The target is malate dehydrogenase (oxaloacetate-decarboxylating) from Pseudonocardiaceae.

Target sequence: MEHTVVAVVGGIGATSAVLRRYAALVEEQAGAVTRVVASDYGLPALPPGTNAVLLVRATAERAKKARDSIIGVPVLTDQDTTAIALTAALLTTLTRAGRSPETSRVVVAGANTMPMLNPVLLTAGIRDITTWNPADALAFPLRRIASDADAVINLVGGGGRFAWPRHAAPAVIVPDPARDPVLALPGLLHALTRHPHARLTPDVQHACAVALSAATPPGEQVPRRSDDALTRQIADAATAALHRGAAR

Starting nanobody, numbered sequentially rather than by an antibody scheme: DVQLVESGGGLVQPGGSLRLSCAASGFTFSDYIMGWFRQAPGKEREFIGGILGGVDFTYYAVSVKGRFTISRDNSKNTLYLQMNSLRPEDTAVYYCAANGGSVGLLVRQYDYWGQGTLVTVSS

Here is the predicted structure of the unmutated complex.
């Protein structure tokens, strides 16, 4: 009756420990019952009564396939919530540097691995985005591309080379895979499961990123962990954005 | 070889509507960043809006936001520009543009361009 059911679906390489961790977070902070669903190499069969799907460690390609085939329930991924955290970190960083999104130059290195990020950045007001992927390196070394940037979001891994000059260096934002996916997850999921037929949009993600940035302590790019207060703030921001999208 | 061909331009009265098409070939259409630009007589080329590759997310210049809508049909390899509430200042040659997304600015420049289609908004 009041139970919201979230199917927690792992991609190849998502261990049972990782899935249990996400399930526990959802149950404790989003107020939902979870069903963990093993996934071999196909699209999952959802338990009856599922109100939302959480894909863990899914590739962008698999997430797209899931969204295209799973009708009538929202699909959320850990990459969607990571994109929210990265956007929040960028907004916080730019604000502290006295820069506005509309006049800032941003490089997204590894853009092909997180295609949902650029829509959120554009929604947040960033108008000058350069996408860079490792295949570009021979003709366009990242150090050259980044030399004119105000910020770089680096998705190509923590072991990437630091080859660009530092004398006018951009701010560098790197994902934290343990922290970033979980900051907005419970609040956003709470909002999505309580709005039937809701779809996750860049406007909803941007609203969450603003709330994350507003909750960020001095000296940090994003909050260090999710808690009940952050979950409520994110849920409220997501809900307001969902209502604005529905009025259209 | 990448080719972009615009069509659908013509004469329309102020307040009217017009839909432009851009037929694309020579690349994986859904992966490219696509955009619309326009150039009025004696003026520089102006960015109107775009759509990202891999996702169907659209973004617009302030001058056209709310009046113009960009969409694509991946099955037809066609980009569209729906123009509503047209004004005389929308009179221009309209260009379709594409960028592979490997290196480039989403707003500032594109690698491939069409030949253009004329839109005239006049009584």
């Amino acid at each position: 009756m009041e139970h919201t059911v979230v199917a927690v679906v792992g991609g190849i390489g998502a261990t049972s420990a990782v899935l249990r961790r996400y399930a526990a977070l959802v149950e404790e902070q989003a107020g939902a019952v979870t069903r963990v669903v093993a996934s071999d190499y196909g699209l999952p069969a959802l338990p009856p009564g599922t109100n939302a799907v959480l894909l863990v460690r899914a590739t962008a390609e698999r997430a797209k396939k899931a969204r295209d085939s799973i009708i009538g329930v929202p699909v959320l991924t850990d990459q969607d919530t990571t994109a929210i955290a990265l956007t929040a970190a960028l907004l916080t960083t730019l604000t502290r540097a006295g820069r506005s999104p509309e006049t800032s130059r941003v490089v997204v290195a590894g853009a092909n691995t997180m295609p949902m990020l650029n829509p959120v950045l554009l929604t947040a007001g960033i108008r000058d985005i350069t996408t860079w992927n490792p295949a570009d390196a021979l003709a366009f070394p990242l150090r050259r591309i980044a030399s004119d940037a105000d910020a770089v979001i680096n998705l190509v891994g923590g072991g990437g080379r630091f080859a660009w000059p530092r004398h006018a260096a951009p701010a560098v934002i790197v994902p934290d895979p343990a922290r970033d996916p979980v900051l907005a997850l419970p609040g956003l999921l709470h909002a999505l499961t309580r709005h039937p037929h809701a779809r996750l949009t860049p406007d909803v993600q941007h609203a969450c990123a603003v709330a994350l940035s507003a909750a960020t302590p001095p000296g940090e790019q994003v909050p260090r962990r999710s808690d009940d207060a952050l979950t409520r703030q994110i849920a409220d921001a997501a809900t307001a954005a969902l209502h604005r999208g529905a009025a259209r | 070889d990448v080719q972009l061909v615009e069509s659908g331009g013509g004469l329309v009265q102020p307040g009217g509507s017009l839909r432009l098409s851009c037929a694309a070939s020579g690349f994986t259409f859904s992966d490219y960043i696509m955009g619309w630009f326009r150039q009025a007589p004696g003026k520089e080329r102006e960015f109107i809006g775009g759509i990202l590759g891999g996702v169907d997310f659209t973004y617009y210049a302030v001058s056209v936001k709310g009046r113009f809508t960009i969409s694509r049909d991946n099955s037809k390899n066609t980009l569209y520009l729906q123009m509503n509430s047209l004004r005389p200042e929308d009179t221009a040659v309209y260009y379709c543009a594409a960028n592979g997304g490997s290196v480039g600015l989403l707003v500032r420049q594109y690698d491939y361009w069409g030949q253009g289609t004329l839109v005239t908004v006049s009584s």

All structures and effects on binding described here are computed predictions, not measurements.

## Variant 1: CDR2 and CDR3 together

Q: What happens when the binder's Leu52 goes to Met and Tyr59 to Thr in CDR2, along with Arg108 to Glu in CDR3?

A: The combination is computed to be strongly unfavorable, so the starting design remains the baseline. Leu52 and Tyr59 originally rest on the target's helical Leu122, with Leu52 also reaching Asn118 and Pro119, while Arg108 forms a salt bridge to target Asp128. The variant has no reliable pose. Disturbed packing and charge repulsion are both plausible causes.

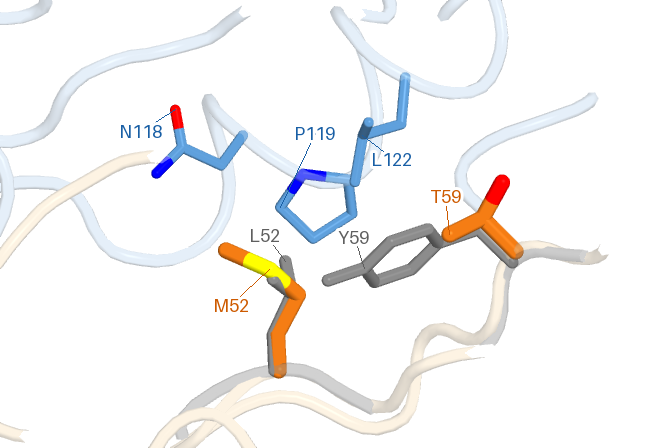
Leu52 to Met and Tyr59 to Thr are laid onto the baseline pose, with old side chains gray, new ones orange, and target Asn118, Pro119 and Leu122 blue. The close-ups each come from a single predicted structure, whose polar contacts are dashed; the text follows the consensus of the predictions, so the two can differ.

## Variant 2: Larger side chains in CDR3

Q: How does the binder fare with Gly101 to Leu, Gly104 to Leu and Leu105 to Phe?

A: These mutations are expected to reduce affinity greatly and are dropped. In the baseline, both glycines hydrogen-bond through their backbones to Thr131 on a target strand, and Leu105 lies against target Thr130. The added bulk may not fit, but the variant cannot be placed with confidence and no single mutation can be blamed.

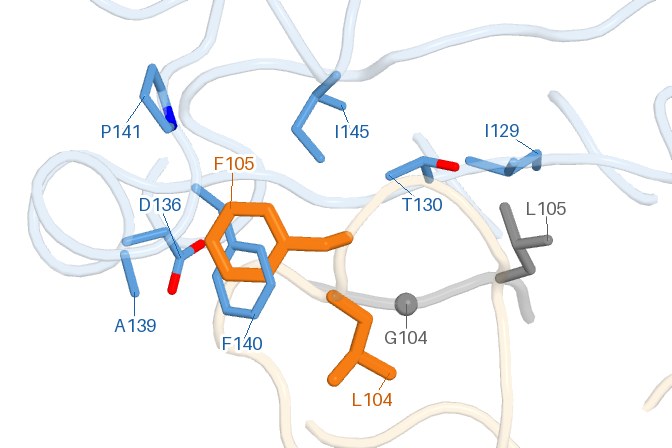
Leu105 to Phe and Gly104 to Leu are laid onto the baseline pose near target Ile129, Thr130, Asp136 and Phe140.

## Variant 3: Position 104

Q: What does Gly104 to Met do alone?

A: It is computed to be highly unfavorable, and the baseline stands. Gly104 pairs backbone to backbone with target Thr131, whereas the Met variant finds no convincing pose. Methionine can form the same backbone bond, so the contacts leave the loss in this sequence unexplained.

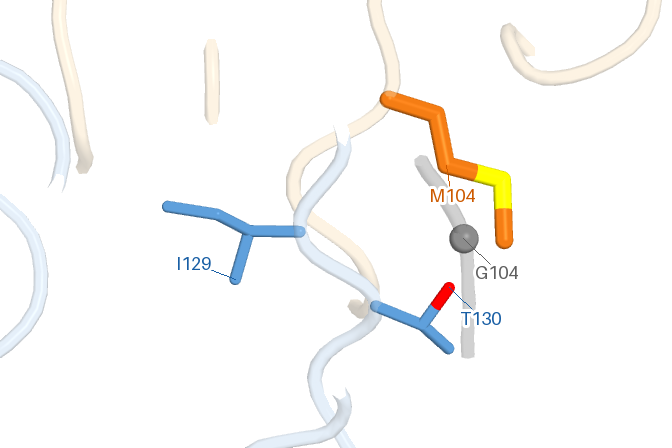
Gly104 to Met is laid onto the baseline pose beside target Ile129 and Thr130.

## Variant 4: CDR1 and CDR3 together

Q: What follows from Ile33 to Asn in CDR1, with Leu105 to Arg and Val107 to Tyr in CDR3?

A: This set is expected to enhance affinity greatly, and all three mutations enter the baseline. Val107 only grazes Arg127 in a target loop, while Tyr107 packs against it, plausibly because a broad ring suits arginine's flat end. Binder Arg105 keeps leucine's contact with target Thr130, and position 33 has no lasting contact either way. A hydrogen bond to target Thr131 also passes from Gly101 to Gly104. The gain belongs to the set as a whole.

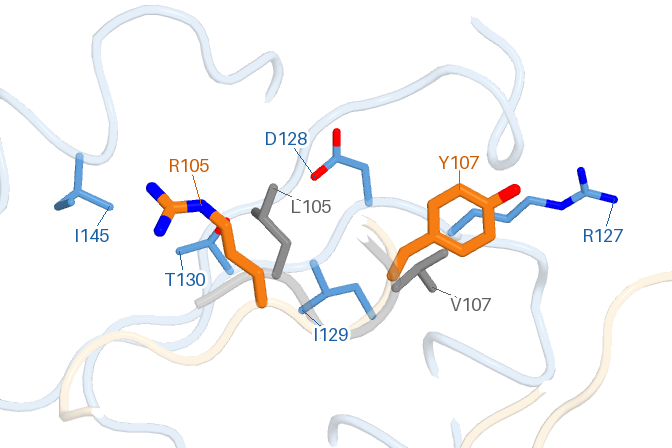
Leu105 to Arg and Val107 to Tyr appear with target Arg127, Asp128 and Thr130.

## Variant 5: Positions 53, 102 and 104

Q: What comes of Gly53 to Pro in CDR2, plus Ser102 to His and Gly104 to Met in CDR3?

A: The trio is computed to be favorable and is carried forward. Ser102 hydrogen-bonds to target Asp136, whereas His102 leans on target Phe140, a reasonable partner for its ring. Met104 keeps the backbone bonds to target Thr131 and adds packing there. Pro53, like the glycine, makes no steady contact, and binder Leu52 and Leu106 leave target Asn118. Since Met104 fares badly in the starting design, its effect apparently depends on the surrounding sequence.

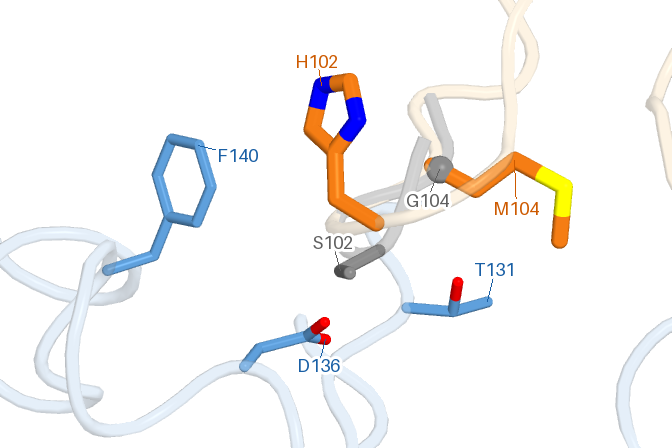
Gly104 to Met and Ser102 to His appear with target Thr131, Asp136 and Phe140.

## Variant 6: A charge at 107

Q: How does Tyr107 to Glu compare with the baseline?

A: It is expected to reduce affinity sharply, so Tyr107 stays. Glutamate still lies against target Arg127, and binder His102 gains contact with target Asp136, but no salt bridge appears. The aromatic surface seems to be worth more here than an opposite charge, which neighboring target Asp128 may also repel.

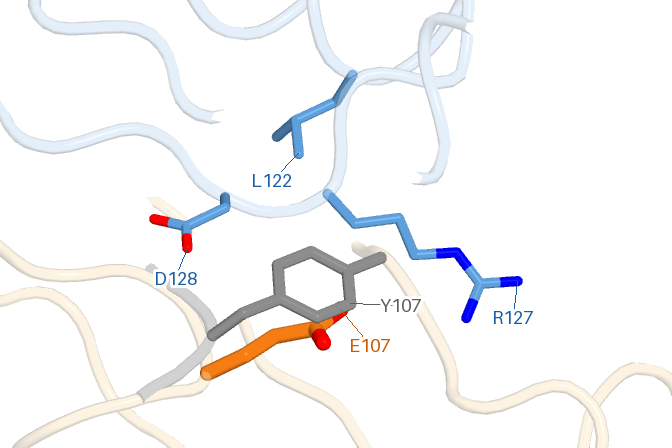
Tyr107 to Glu is shown with target Leu122, Arg127 and Asp128.

## Variant 7: Positions 102, 104 and 107

Q: What if His102 goes to Ser, Met104 to Gly and Tyr107 to Leu?

A: The result is computed to be unfavorable and is not kept. The pose shifts, and the three positions lose their respective holds on target Phe140, Thr131 and Arg127. Binder Gly101 takes over the backbone pairing with Thr131, while Val103 moves from target Asp136, Phe140 and Ile145 to Leu122. CDR3 appears to slide along the strand into a poorer alignment.

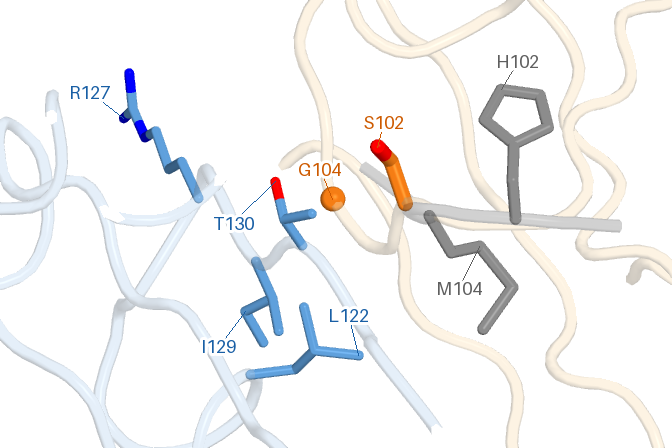
Met104 to Gly and His102 to Ser appear near target Leu122, Arg127, Ile129 and Thr130, with the old binder laid onto the new pose.

## Variant 8: The charge at 108

Q: What is the effect of Arg108 to Asp in CDR3?

A: Reversing the charge is expected to reduce affinity, and Arg108 remains. The arginine bridges to target Asp128 despite sitting near the target's own Arg105, while aspartate engages neither. The binder's Arg105 picks up the bridge to Asp128, and Met104 loses a hydrogen bond to target Thr131. The replacement bridge apparently does not make up for these losses.

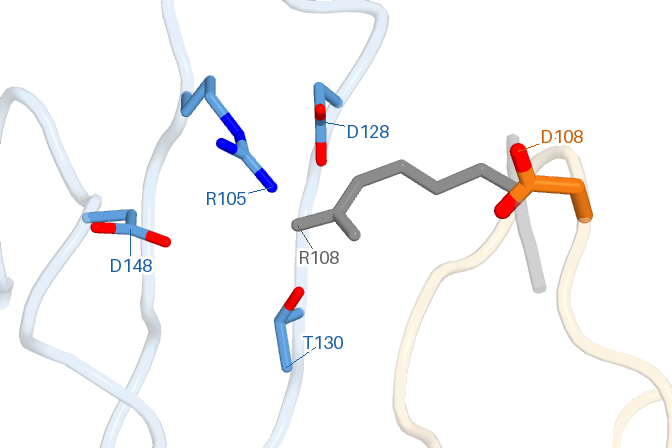
Arg108 to Asp is shown with target Arg105, Asp128, Thr130 and Asp148.

## Variant 9: A charge at 57

Q: How does the design respond to Phe57 to Glu in CDR2?

A: The mutation is computed to be very unfavorable and is discarded. Phe57 covers target Pro119, Leu122 and Pro202, a nonpolar patch formed by helices. With glutamate, no dependable pose emerges, probably because a charged group is a poor replacement for a ring on this surface.

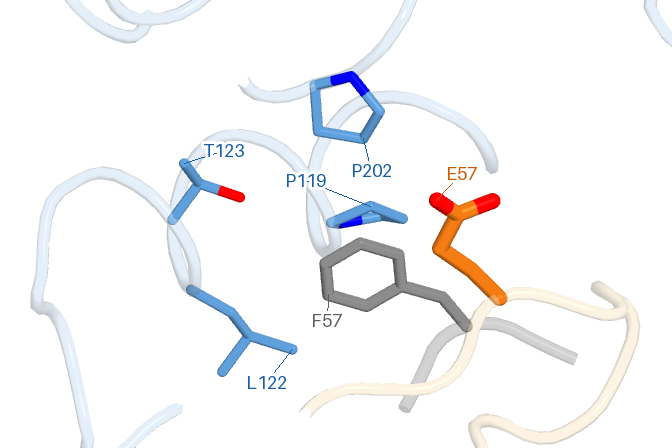
Phe57 to Glu is shown with target Pro119, Leu122, Thr123 and Pro202.

## Variant 10: Position 109

Q: What does Gln109 to Asn do in CDR3?

A: The shorter amide is expected to enhance affinity and joins the baseline. Neither residue touches the target consistently, and binder Met104 gives up a hydrogen bond to target Thr131 while keeping its backbone pairing. The contacts do not explain this gain.

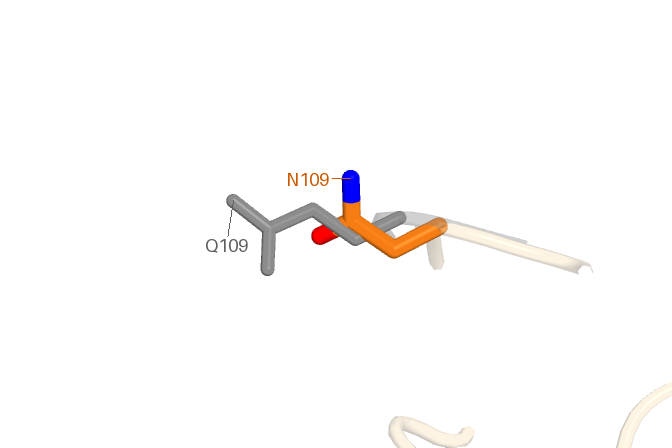
Gln109 to Asn is shown with no target residue close enough to draw.

## Variant 11: Positions 55, 102 and 103

Q: What about Val55 to Trp in CDR2, with His102 to Lys and Val103 to Leu in CDR3?

A: Together they are computed to be strongly unfavorable, and none is kept. Trp55 meets target Pro115 just as valine does. Lys102 only brushes target Phe140, where histidine packs. Leu103 retains target Phe140 and Ile145, reaches Thr130 and Trp132, and makes a backbone hydrogen bond to Asp136. Touching more residues evidently need not mean fitting better, though the mutation responsible is unclear.

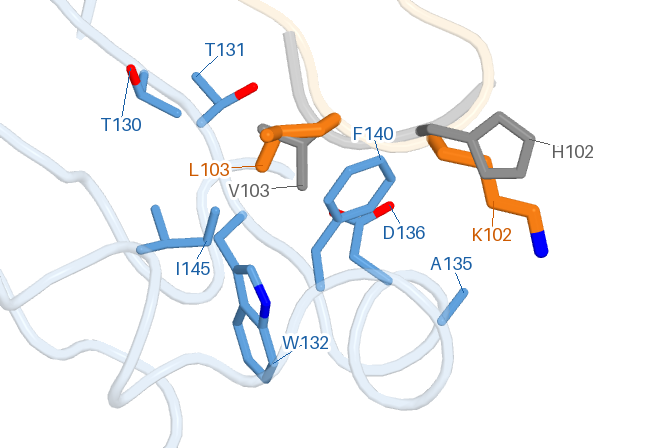
Val103 to Leu and His102 to Lys appear with target Thr130, Trp132, Asp136, Phe140 and Ile145.

## Variant 12: Positions 102, 105 and 107

Q: Where do His102 to Ser, Arg105 to Thr and Tyr107 to Val leave the binder?

A: They are expected to reduce affinity greatly, so the baseline is unchanged. Ser102 still meets target Phe140, and Val107 touches target Arg127 and Asp128, but Thr105 hardly reaches target Thr130, on which the arginine rests. The smaller side chains may cover this surface less fully.

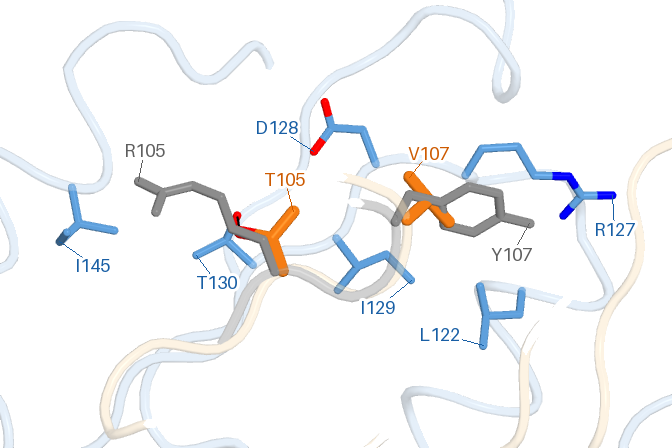
Binder Arg105 to Thr and Tyr107 to Val appear with target Arg127, Asp128 and Thr130.

## Variant 13: Positions 33, 102 and 107

Q: And if His102 to Ser and Tyr107 to Val come with Asn33 to Ala instead?

A: This version is computed to be unfavorable and is set aside. Ser102 trades target Phe140 for a hydrogen bond to Asp136, Val107 stays on target Arg127, and position 33 still has no stable partner. Binder Leu106 moves from target Leu122 to Asn118. The loss is milder than in the previous variant, suggesting that binder Arg105 matters more than Asn33.

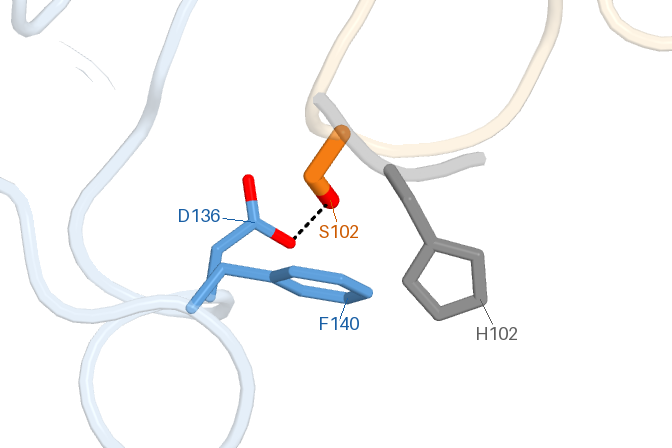
His102 to Ser is shown with target Asp136 and Phe140.

## Variant 14: Positions 102, 104 and 105

Q: How do His102 to Trp, Met104 to Asn and Arg105 to Ser affect the binder?

A: They are expected to reduce affinity by a wide margin and are dropped. Trp102 preserves the contact with target Phe140, and Asn104 keeps the backbone pairing with target Thr131 and adds a hydrogen bond. Ser105, however, only skims target Thr130, and Leu106 again exchanges target Leu122 for Asn118. This fits a preference for a long side chain at 105 without isolating it.

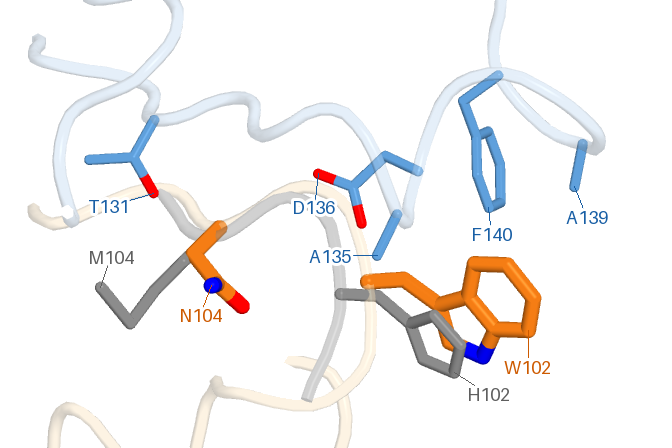
His102 to Trp and Met104 to Asn appear with target Thr131, Asp136 and Phe140.

## Variant 15: The CDR2 aromatics and position 104

Q: What results from Phe57 to Val, Tyr59 to Phe and Met104 to Thr?

A: The set is computed to be highly unfavorable, and the baseline holds. The original rings both lie on target Leu122, and Met104 pairs with target Thr131, but the variant yields no trustworthy pose. Losing the ring at 57 is a plausible cause, given Phe57 to Glu, although the other mutations may contribute.

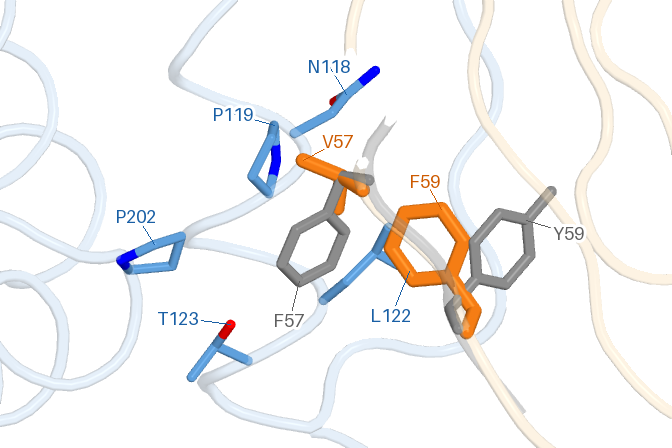
Phe57 to Val and Tyr59 to Phe are laid onto the baseline pose near target Pro119, Leu122 and Pro202.

## Variant 16: Glycine at 104

Q: What does Met104 to Gly do alone?

A: Restoring glycine is expected to reduce affinity steeply, so Met104 stays. The pose shifts, position 104 loses its pairing with target Thr131, and binder Gly101 bonds there instead. Val103 leaves target Asp136, Phe140 and Ile145 for Leu122 and the backbone of Ile129. Methionine may keep this CDR3 aligned by being less flexible in its backbone, although glycine holds the same pairing in the starting design and is preferred there.

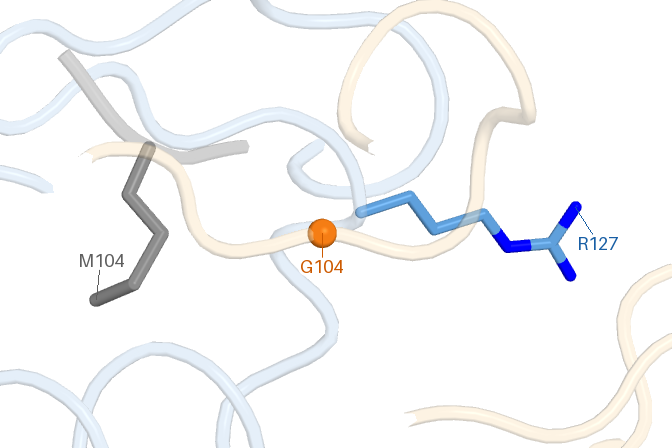
Met104 to Gly appears near target Arg127, with the old binder laid onto the new pose.

## What the predictions favor

The best design carries Ile33 to Asn, Gly53 to Pro, Ser102 to His, Gly104 to Met, Leu105 to Arg, Val107 to Tyr and Gln109 to Asn. Together these are expected to enhance affinity greatly over the start, and the interface is predicted with confidence.

Its sequence: DVQLVESGGGLVQPGGSLRLSCAASGFTFSDYNMGWFRQAPGKEREFIGGILPGVDFTYYAVSVKGRFTISRDNSKNTLYLQMNSLRPEDTAVYYCAANGGHVMRLYRNYDYWGQGTLVTVSS

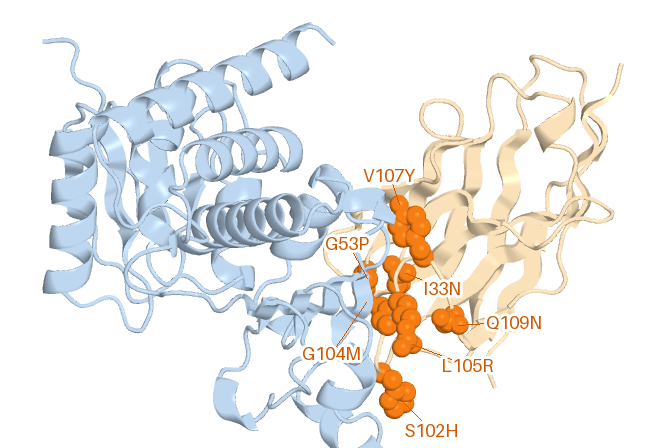
The whole final complex shows the target in pale blue and the binder in pale orange, with side chains that differ from the start as orange spheres.

The predictions favor a CDR3 that pairs with the target's strand, through the backbones of Met104 with target Thr131 and Leu106 with target Ile129. Beside this pairing, single mutations support an aromatic Tyr107 on target Arg127 and a positive Arg108 at target Asp128. Combined mutations point less firmly to a long binder Arg105 over target Thr130, and to His102 and a compact Val103 at target Phe140. In CDR2, the favored arrangement sets Phe57 on the target's nonpolar Pro119, Leu122 and Pro202, flanked by binder Leu52 and Tyr59. Asn109 is preferred for reasons the contacts do not reveal.

The predictions argue against acidic residues at binder positions 57, 107 and 108, and probably against short side chains at 105. Position 104 must be judged with its neighbors: methionine is disfavored in the starting sequence, but with the other mutations in place, glycine is the residue to avoid.